# A helical minibinder against a Polymorphobacter glacialis protein

A phenylalanine lies on a strand of the target, with a leucine-rich turn and short helix to one side and polar side chains to the other. It marks the site studied here on the DNA breaking-rejoining protein of Polymorphobacter glacialis, of which this sequence may be a single domain. All structures and binding outcomes below were computed, and none was measured in the laboratory.

Target: MRTGLPCYDPGYALAFTVAASLAIAPASARDPVHTERVEFARGTSSRIVRGAVRGLATKVHVIGAKAGQTLAVAFRSSNSANHFNVTAPGVDEAMFDGTTGGNSFSGEMPTSGDYKISVFLLPSAARRNETGNYTISVGLR

Starting binder: MKEELKEKLKDPEVRKIYEEGLKLFEKGEPEAFKGLDELYEKYPDNKDLVLYIYNKFIQTRINQ

Predicted structure:
């Protein structure tokens, strides 16, 4: 009985080929999120970030912070359906939900690490393929 | 979850909407997003609940 030669099994070879083809998923399923890191110029603690979201897309701006620092975010957009969340490192729920919290956030960072400012449109605006052109004022003290 | 929303979920009809929304996570993103938009339009008295579900959807995306 040969255990080392199941590799000649036609089913195994076909499954490998089919699996490789199925791994090429639709682009929308693989890349709805666009991520950029925010860096502050040397000697500064604030920055203006400009961007846009269209349709179903989500933009994520990553900011490194230390526990105890205060993160301040002021948000403006061309589209009233455009909102943002703030998410702590490794935490599933947003620490700030902009759909109910409004256009500004200020809070003390509970842990050190990469914080995410995620920007998106409400469902109906996203489905209409609308655009939100936004500006984020980010301060980290 | 807000206490106000937890209180609404004591109503079986509201809970049915919530459970319907959570099932959308099983469908993959194009279909899930369409389903969330449909729920948002279908239940105008429960927009806060649908937005909460939508926020969970956004959070799932970014935490990959």
């Amino acid at each position: 009985m040969r255990t080392g030669l199941p590799c000649y099994d036609p089913g195994y070879a076909l499954a490998f080929t089919v699996a490789a083809s199925l791994a090429i998923a639709p682009a929308s399923a693989r890349d709805p999120v666009h991520t950029e890191r925010v860096e502050f110029a040397r000697g500064t603690s604030s920055r203006i970030v400009r961007g846009a979201v269209r349709g179903l897309a989500t933009k994520v701006h990553v900011i490194g912070a230390k526990a105890g620092q205060t993160l301040a975010v002021a948000f403006r957009s061309s589209n009233s359906a455009n909102h943002f969340n703030v998410t702590a490192p490794g935490v599933d729920e947003a620490m700030f939900d902009g759909t109910t919290g409004g256009n500004s956030f200020s809070g003390e960072m509970p842990t050190s690490g990469d914080y995410k400012i995620s920007v998106f449109l409400l469902p109906s605006a996203a489905r209409r393929n609308e655009t939100g052109n936004y500006t984020i004022s980010v301060g980290l003290r | 979850m807000k206490e106000e929303l937890k209180e609404k979920l004591k109503d079986p009809e509201v809970r049915k909407i919530y459970e319907e929304g959570l099932k959308l996570f099983e469908k993959g993103e194009p279909e899930a997003f369409k389903g969330l938009d449909e729920l948002y339009e279908k239940y105008p008295d429960n927009k806060d609940l649908v937005l909460y579900i939508y926020n969970k959807f956004i959070q799932t995306r970014i935490n990959q």

The binder began with helix 4 across the target's strands, around F120, and helix 3 against the target's P123, A126 and R127. Each candidate carried several binder replacements and was compared with its parent, the best design up to that point.

## Helices 3 and 4 across the site

The binding outlook for the first candidate, N55→L with R61→Y, was likely negative. The parent's N55 had hydrogen-bonded to target N85 and D97, and its R61 to target T58 and the L56 backbone. The candidate could not be placed reliably, perhaps because leucine has no polar group and tyrosine lacks arginine's flexible reach.

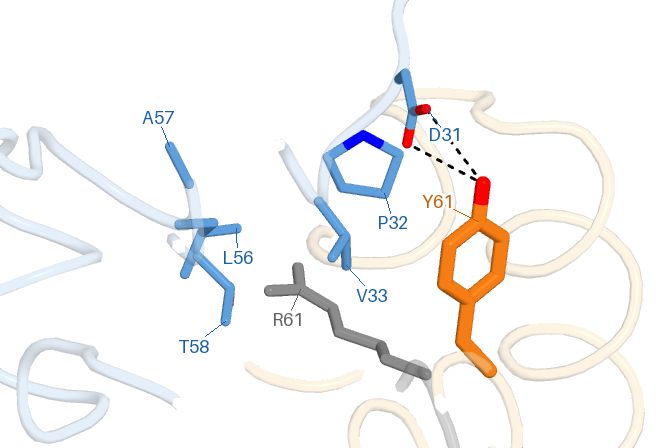
R61→Y near target P32, V33, L56 and T58, with the old side chain gray, the new one orange and target residues blue. The close-ups each come from a single predicted structure, whose polar contacts are dashed; the text counts only contacts that most of the models share.

F33→L, D37→S, E41→R and N55→S amounted to a probable severe impairment. Binder F33 had rested on target L56, P123 and A126, while D37 formed a salt bridge with target R127. No dependable pose emerged. A smaller hydrophobe and a lost charge could both have loosened helix 3, although N55 was shortened too.

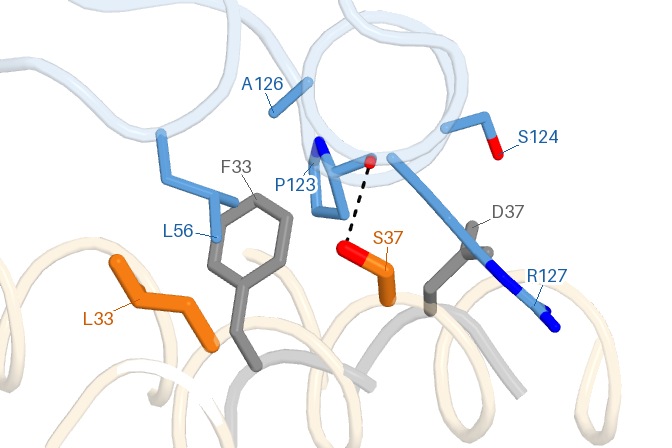
D37→S and F33→L beside target L56, P123, A126 and R127.

The computed verdict on Y54→V, Q59→K, R61→L and N63→D was greatly reduced binding. Binder Y54 had covered target F120, L122 and P123 and hydrogen-bonded to the L121 backbone. Binder Q59 had bonded to target N85, T87 and the D92 backbone. Valine cannot span that surface and lysine cannot accept hydrogen bonds, which may explain why the pose became uncertain.

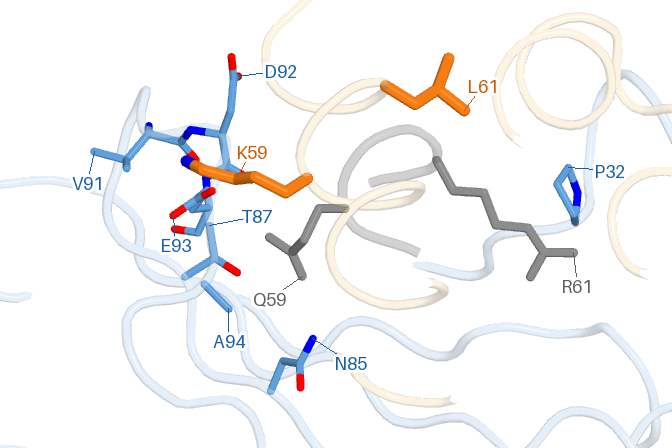
R61→L and Q59→K, laid onto the parent's pose, near target P32, N85, T87 and D92.

With K2→E, F33→E, D37→E and R61→K, the binder was expected to bind far less tightly. The exchanges at 37 and 61 preserved charge, but F33→E put a carboxylate where a ring had met nonpolar target residues. That was a plausible culprit, though no trustworthy complex was available to confirm it.

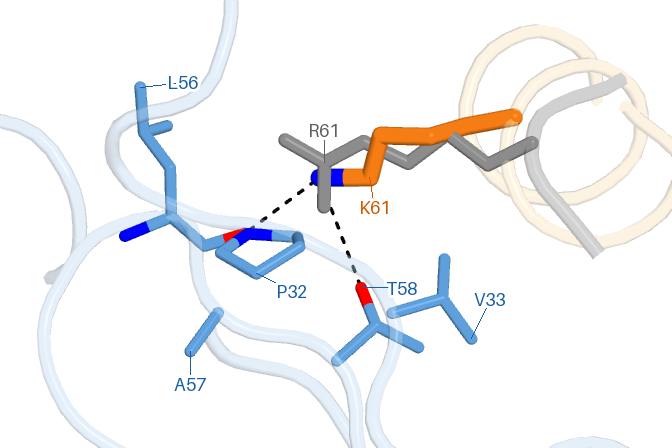
R61→K near target P32, V33, L56 and T58.

The K2→S, E29→F, D37→W and N55→R candidate was predicted to be a worse binder than the parent. In a shifted pose, F29 lay against target P32 and L56, W37 against P123, S124 and R127, and R55 formed a salt bridge with D97. However, the salt bridge to target R127 disappeared, as did binder Q59's bonds to N85 and the D92 backbone. Added bulk apparently did not repay those polar losses.

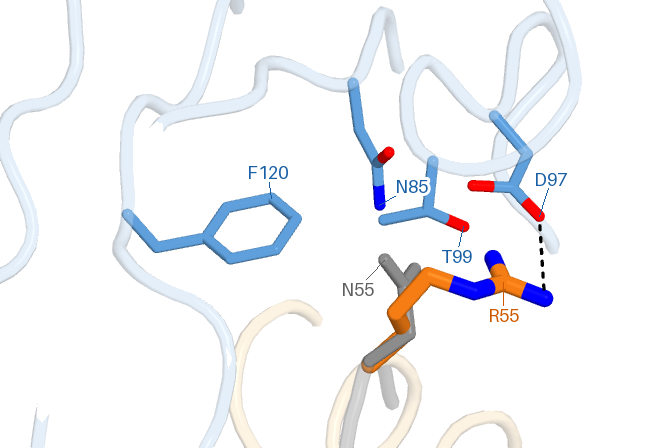
N55→R near target N85, D97 and F120, with the parent laid onto the new pose.

## The polar patch beneath helix 4

For N55→Q with Q59→R, the predicted outlook was strongly negative. Both original amides had hydrogen-bonded to target N85, and lengthening them together left no well-defined pose. This patch may demand a particular reach as well as polarity.

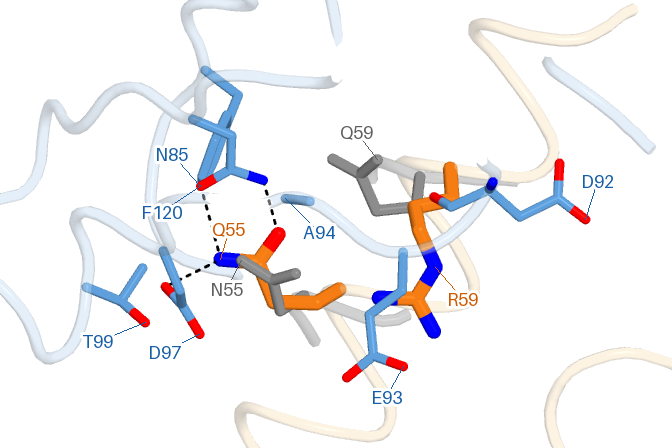
Q59→R and N55→Q near target N85, D92, A94 and D97.

Y52→V, I58→L, Q59→R and I62→V were a probable major impairment. In the parent, Y52 had bonded to target E93, I58 had leaned on F120, and I62 on V60 and S118. Again the binder found no convincing position. Arginine at 59 was shared with the previous candidate, but the reshaped hydrophobic side chains could also have contributed.

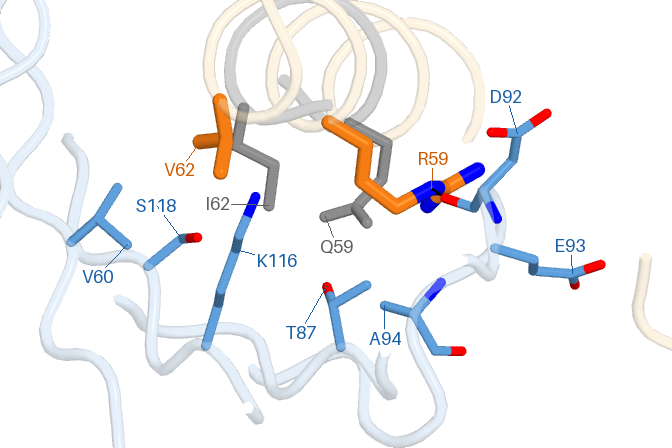
Q59→R and I62→V near target V60, T87, D92 and S118.

## Helix 3 and its neighbours

The modelled verdict on P30→S with K34→E was greatly improved binding. Neither original residue had touched the target consistently. Now S30 grazed target L56 and E34 lay against R127, although binder R61 lost contact with P32. Exchanging a positive charge for a negative one near an arginine plausibly helped, and removing proline may have relaxed the start of helix 3. This candidate became the parent.

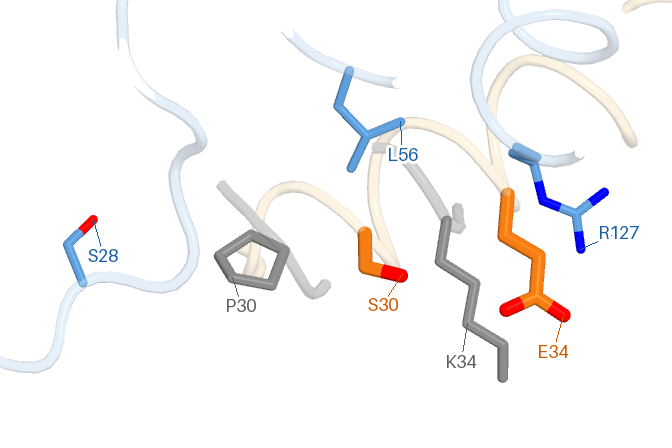
K34→E and P30→S near target S28, L56 and R127.

With I17→T, F33→E, Y54→W and R61→K, binding was expected to be much weaker. W54 kept the bond to the target's L121 backbone and reached L56 and A126, while K61 kept bonds to T58 and the L56 backbone. But E33 retained only target R127, the pose moved, and binder E34 and D37 no longer nestled against that arginine. The loss of F33's nonpolar contacts seemed the likeliest cause.

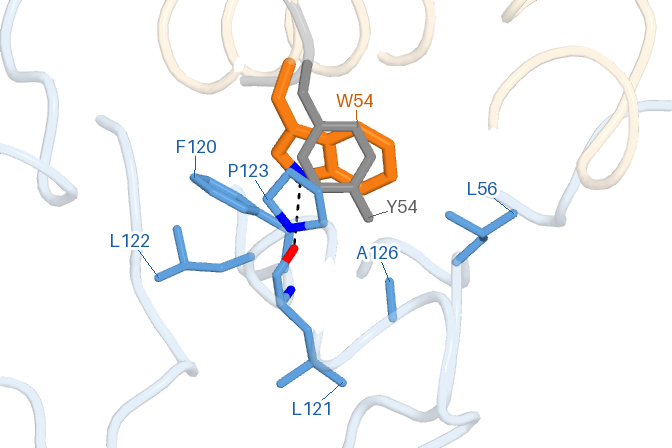
Y54→W near target L56, F120, L121 and P123, with the parent laid onto the new pose.

The Y18→F and L24→A candidate was predicted to bind far worse than the parent. Both positions, in helix 2, had been clear of the target. In an altered pose F18 met target A15, and binder D37 no longer rested against R127. These modest contact changes did not account for so large a decline.

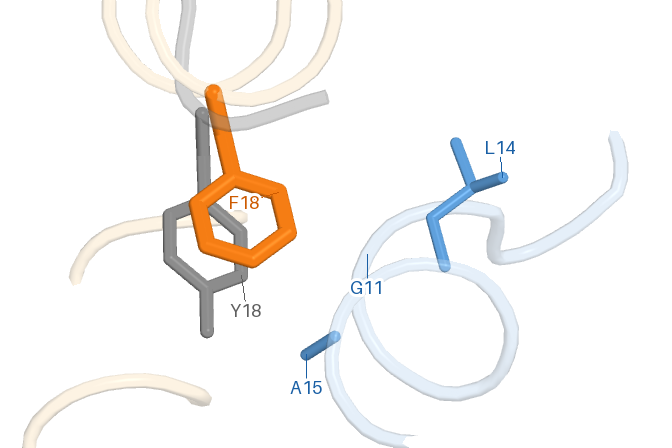
Y18→F near target G11, L14 and A15, with the parent laid onto the new pose.

The binding outlook for E29→K, F33→Y, D37→E and Q64→N was likely negative. Y33 preserved the ring's contacts and E37 the salt bridge to target R127. K29, however, gave up a salt bridge with target R30 and bonded to T58 and the L56 backbone, while binder R61 lost its own bond to that backbone. The lysine may have competed with the arginine.

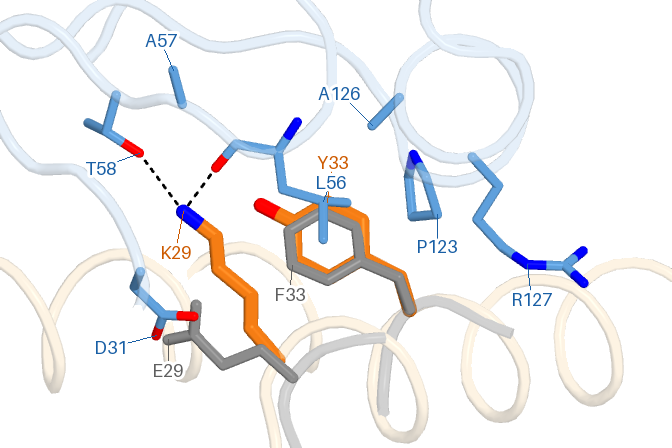
F33→Y and E29→K near target L56, T58, P123 and R127.

E34→Q, D37→N, Q59→R and R61→F represented a probable steep loss of binding. They neutralized the acids facing target R127, altered the hydrogen-bonding group at N85 and T87, and removed the donor to T58. With the placement unresolved, these effects could not be separated.

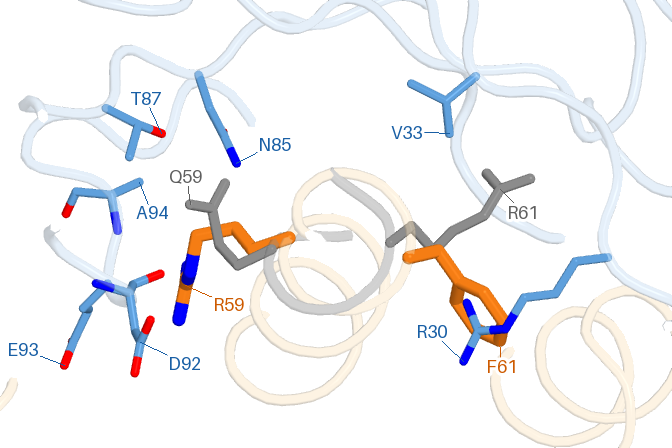
Q59→R and R61→F, laid onto the parent's pose, near target R30, V33, N85 and T87.

The computed verdict on M1→R, E29→V, Y54→W and Q59→S was sharply reduced binding, and no credible pose was found. Valine could not keep binder E29's salt bridge to target R30, and serine was probably too short to bridge target N85, T87 and D92. Tryptophan at 54 had been accommodated earlier, though in another losing candidate.

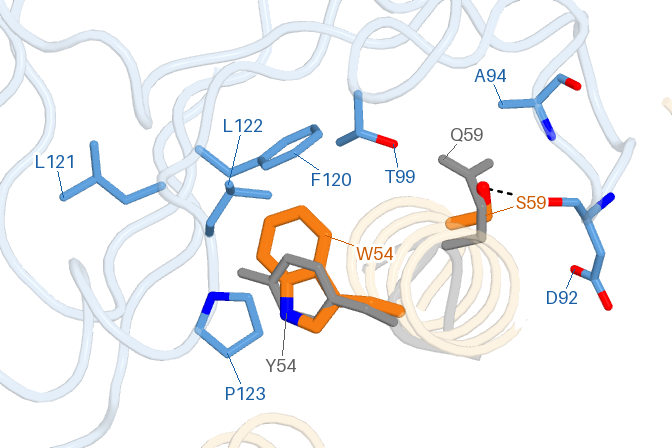
Y54→W and Q59→S near target D92, A94, F120 and P123.

## The rim and centre of the interface

With K23→E, L24→A, E26→L and S30→K, the binder was expected to bind more tightly. None of the new side chains touched the target steadily. Elsewhere, binder F25 settled on target L56, Y52 bonded to E93 and R61 met V33, while E34 and D37 lost their close packing with R127. The benefit was presumably indirect, and L24→A had also appeared in a losing candidate. All four were carried forward.

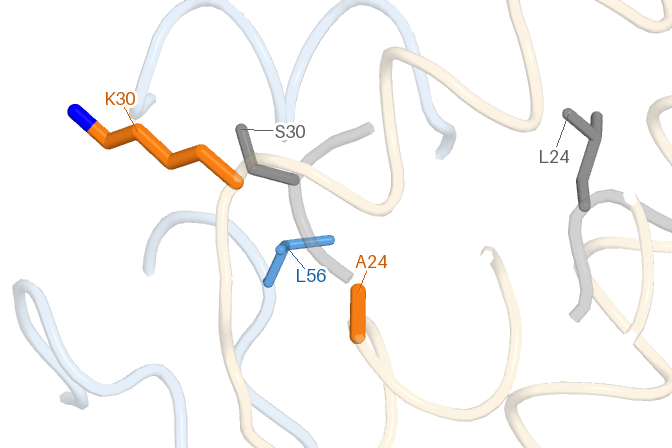
S30→K and L24→A, shown with target L56.

The E29→F, L51→M, R61→V and I62→L candidate was predicted to be a much worse binder than the parent. Valine could not reproduce R61's bonds to target T58 and the L56 backbone, and leucine may have fitted poorly where I62 had met target V60, T87, K116 and S118. The docking was too uncertain to tell.

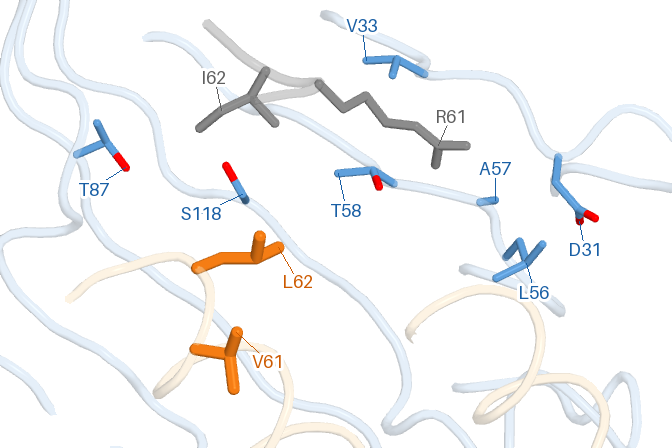
I62→L and R61→V, laid onto the parent's pose, near target V33, L56, T58 and S118.

For L9→F, Y18→F, G35→A and Y40→K, the binding outlook was likely positive. The first three stayed away from the target, and K40 came near the like charge of target R127. Binder K6 gained a salt bridge to target E93 as Y52 lost its bond there. Alanine favors helices more than glycine does, so a steadier helix 3 was one possible explanation. The set was kept, including the Y18→F that had fared badly in other company.

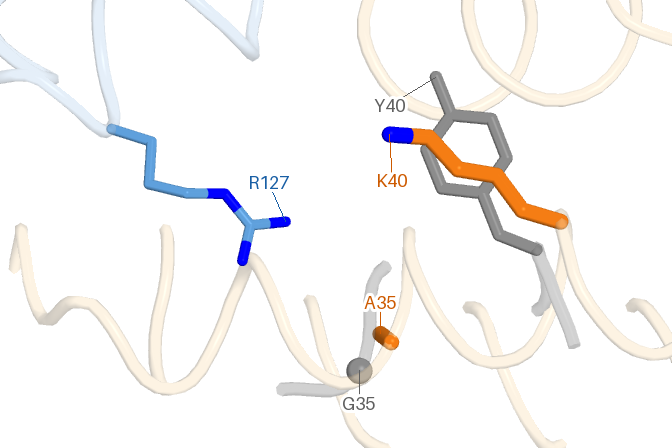
Y40→K and G35→A, shown with target R127.

F25→M, L26→A, L51→V and Q59→F were a probable severe impairment. They changed or trimmed the side chains meeting target L56, P32 and P123, and put a nonpolar ring among Q59's polar partners. As with every replacement of Q59, no reliable pose resulted.

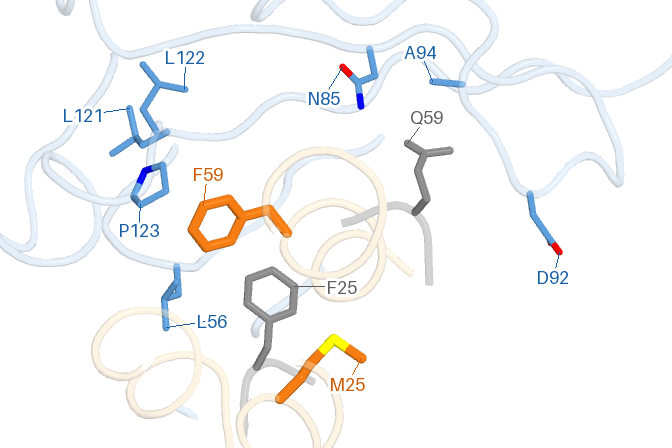
Q59→F and F25→M, laid onto the parent's pose, near target L56, N85, D92 and P123.

## What the predictions favor

The best design combined L9→F, Y18→F, K23→E, L24→A, E26→L, P30→K, K34→E, G35→A and Y40→K. Its interface was modelled with confidence, and it was predicted to bind far better than the start.

Final binder: MKEELKEKFKDPEVRKIFEEGLEAFLKGEKEAFEALDELKEKYPDNKDLVLYIYNKFIQTRINQ

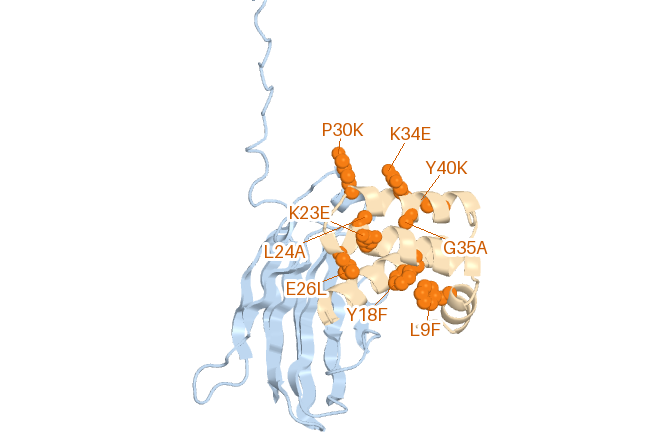
The final complex, with the target pale blue, the binder pale orange and side chains that differ from the start as orange spheres.

The predictions favor nonpolar cover for the target's L56 and its stretch from F120 to A126. Binder F25, F33 and Y54 supplied rings, with Y54 also bonding to the L121 backbone. L36 and L51 met target P123, I58 met F120, and I62 met V60 and S118.

They also favor well-placed polar groups: glutamine at binder 59 for target N85, T87 and the D92 backbone, arginine at 61 for T58 and the L56 backbone, and an acid at 37 for R127. Binder K6 added a salt bridge to target E93.

No replacement was tested alone, so the cautions are inferences. They argue against a charge at binder 33, a neutral residue at 37, and changes to Y54, Q59, R61 or I62. Changes to N55 also appeared only in losing candidates, although it made no steady contact in the final model. The predicted gains came from the rim and the supporting helices, with the central side chains left intact.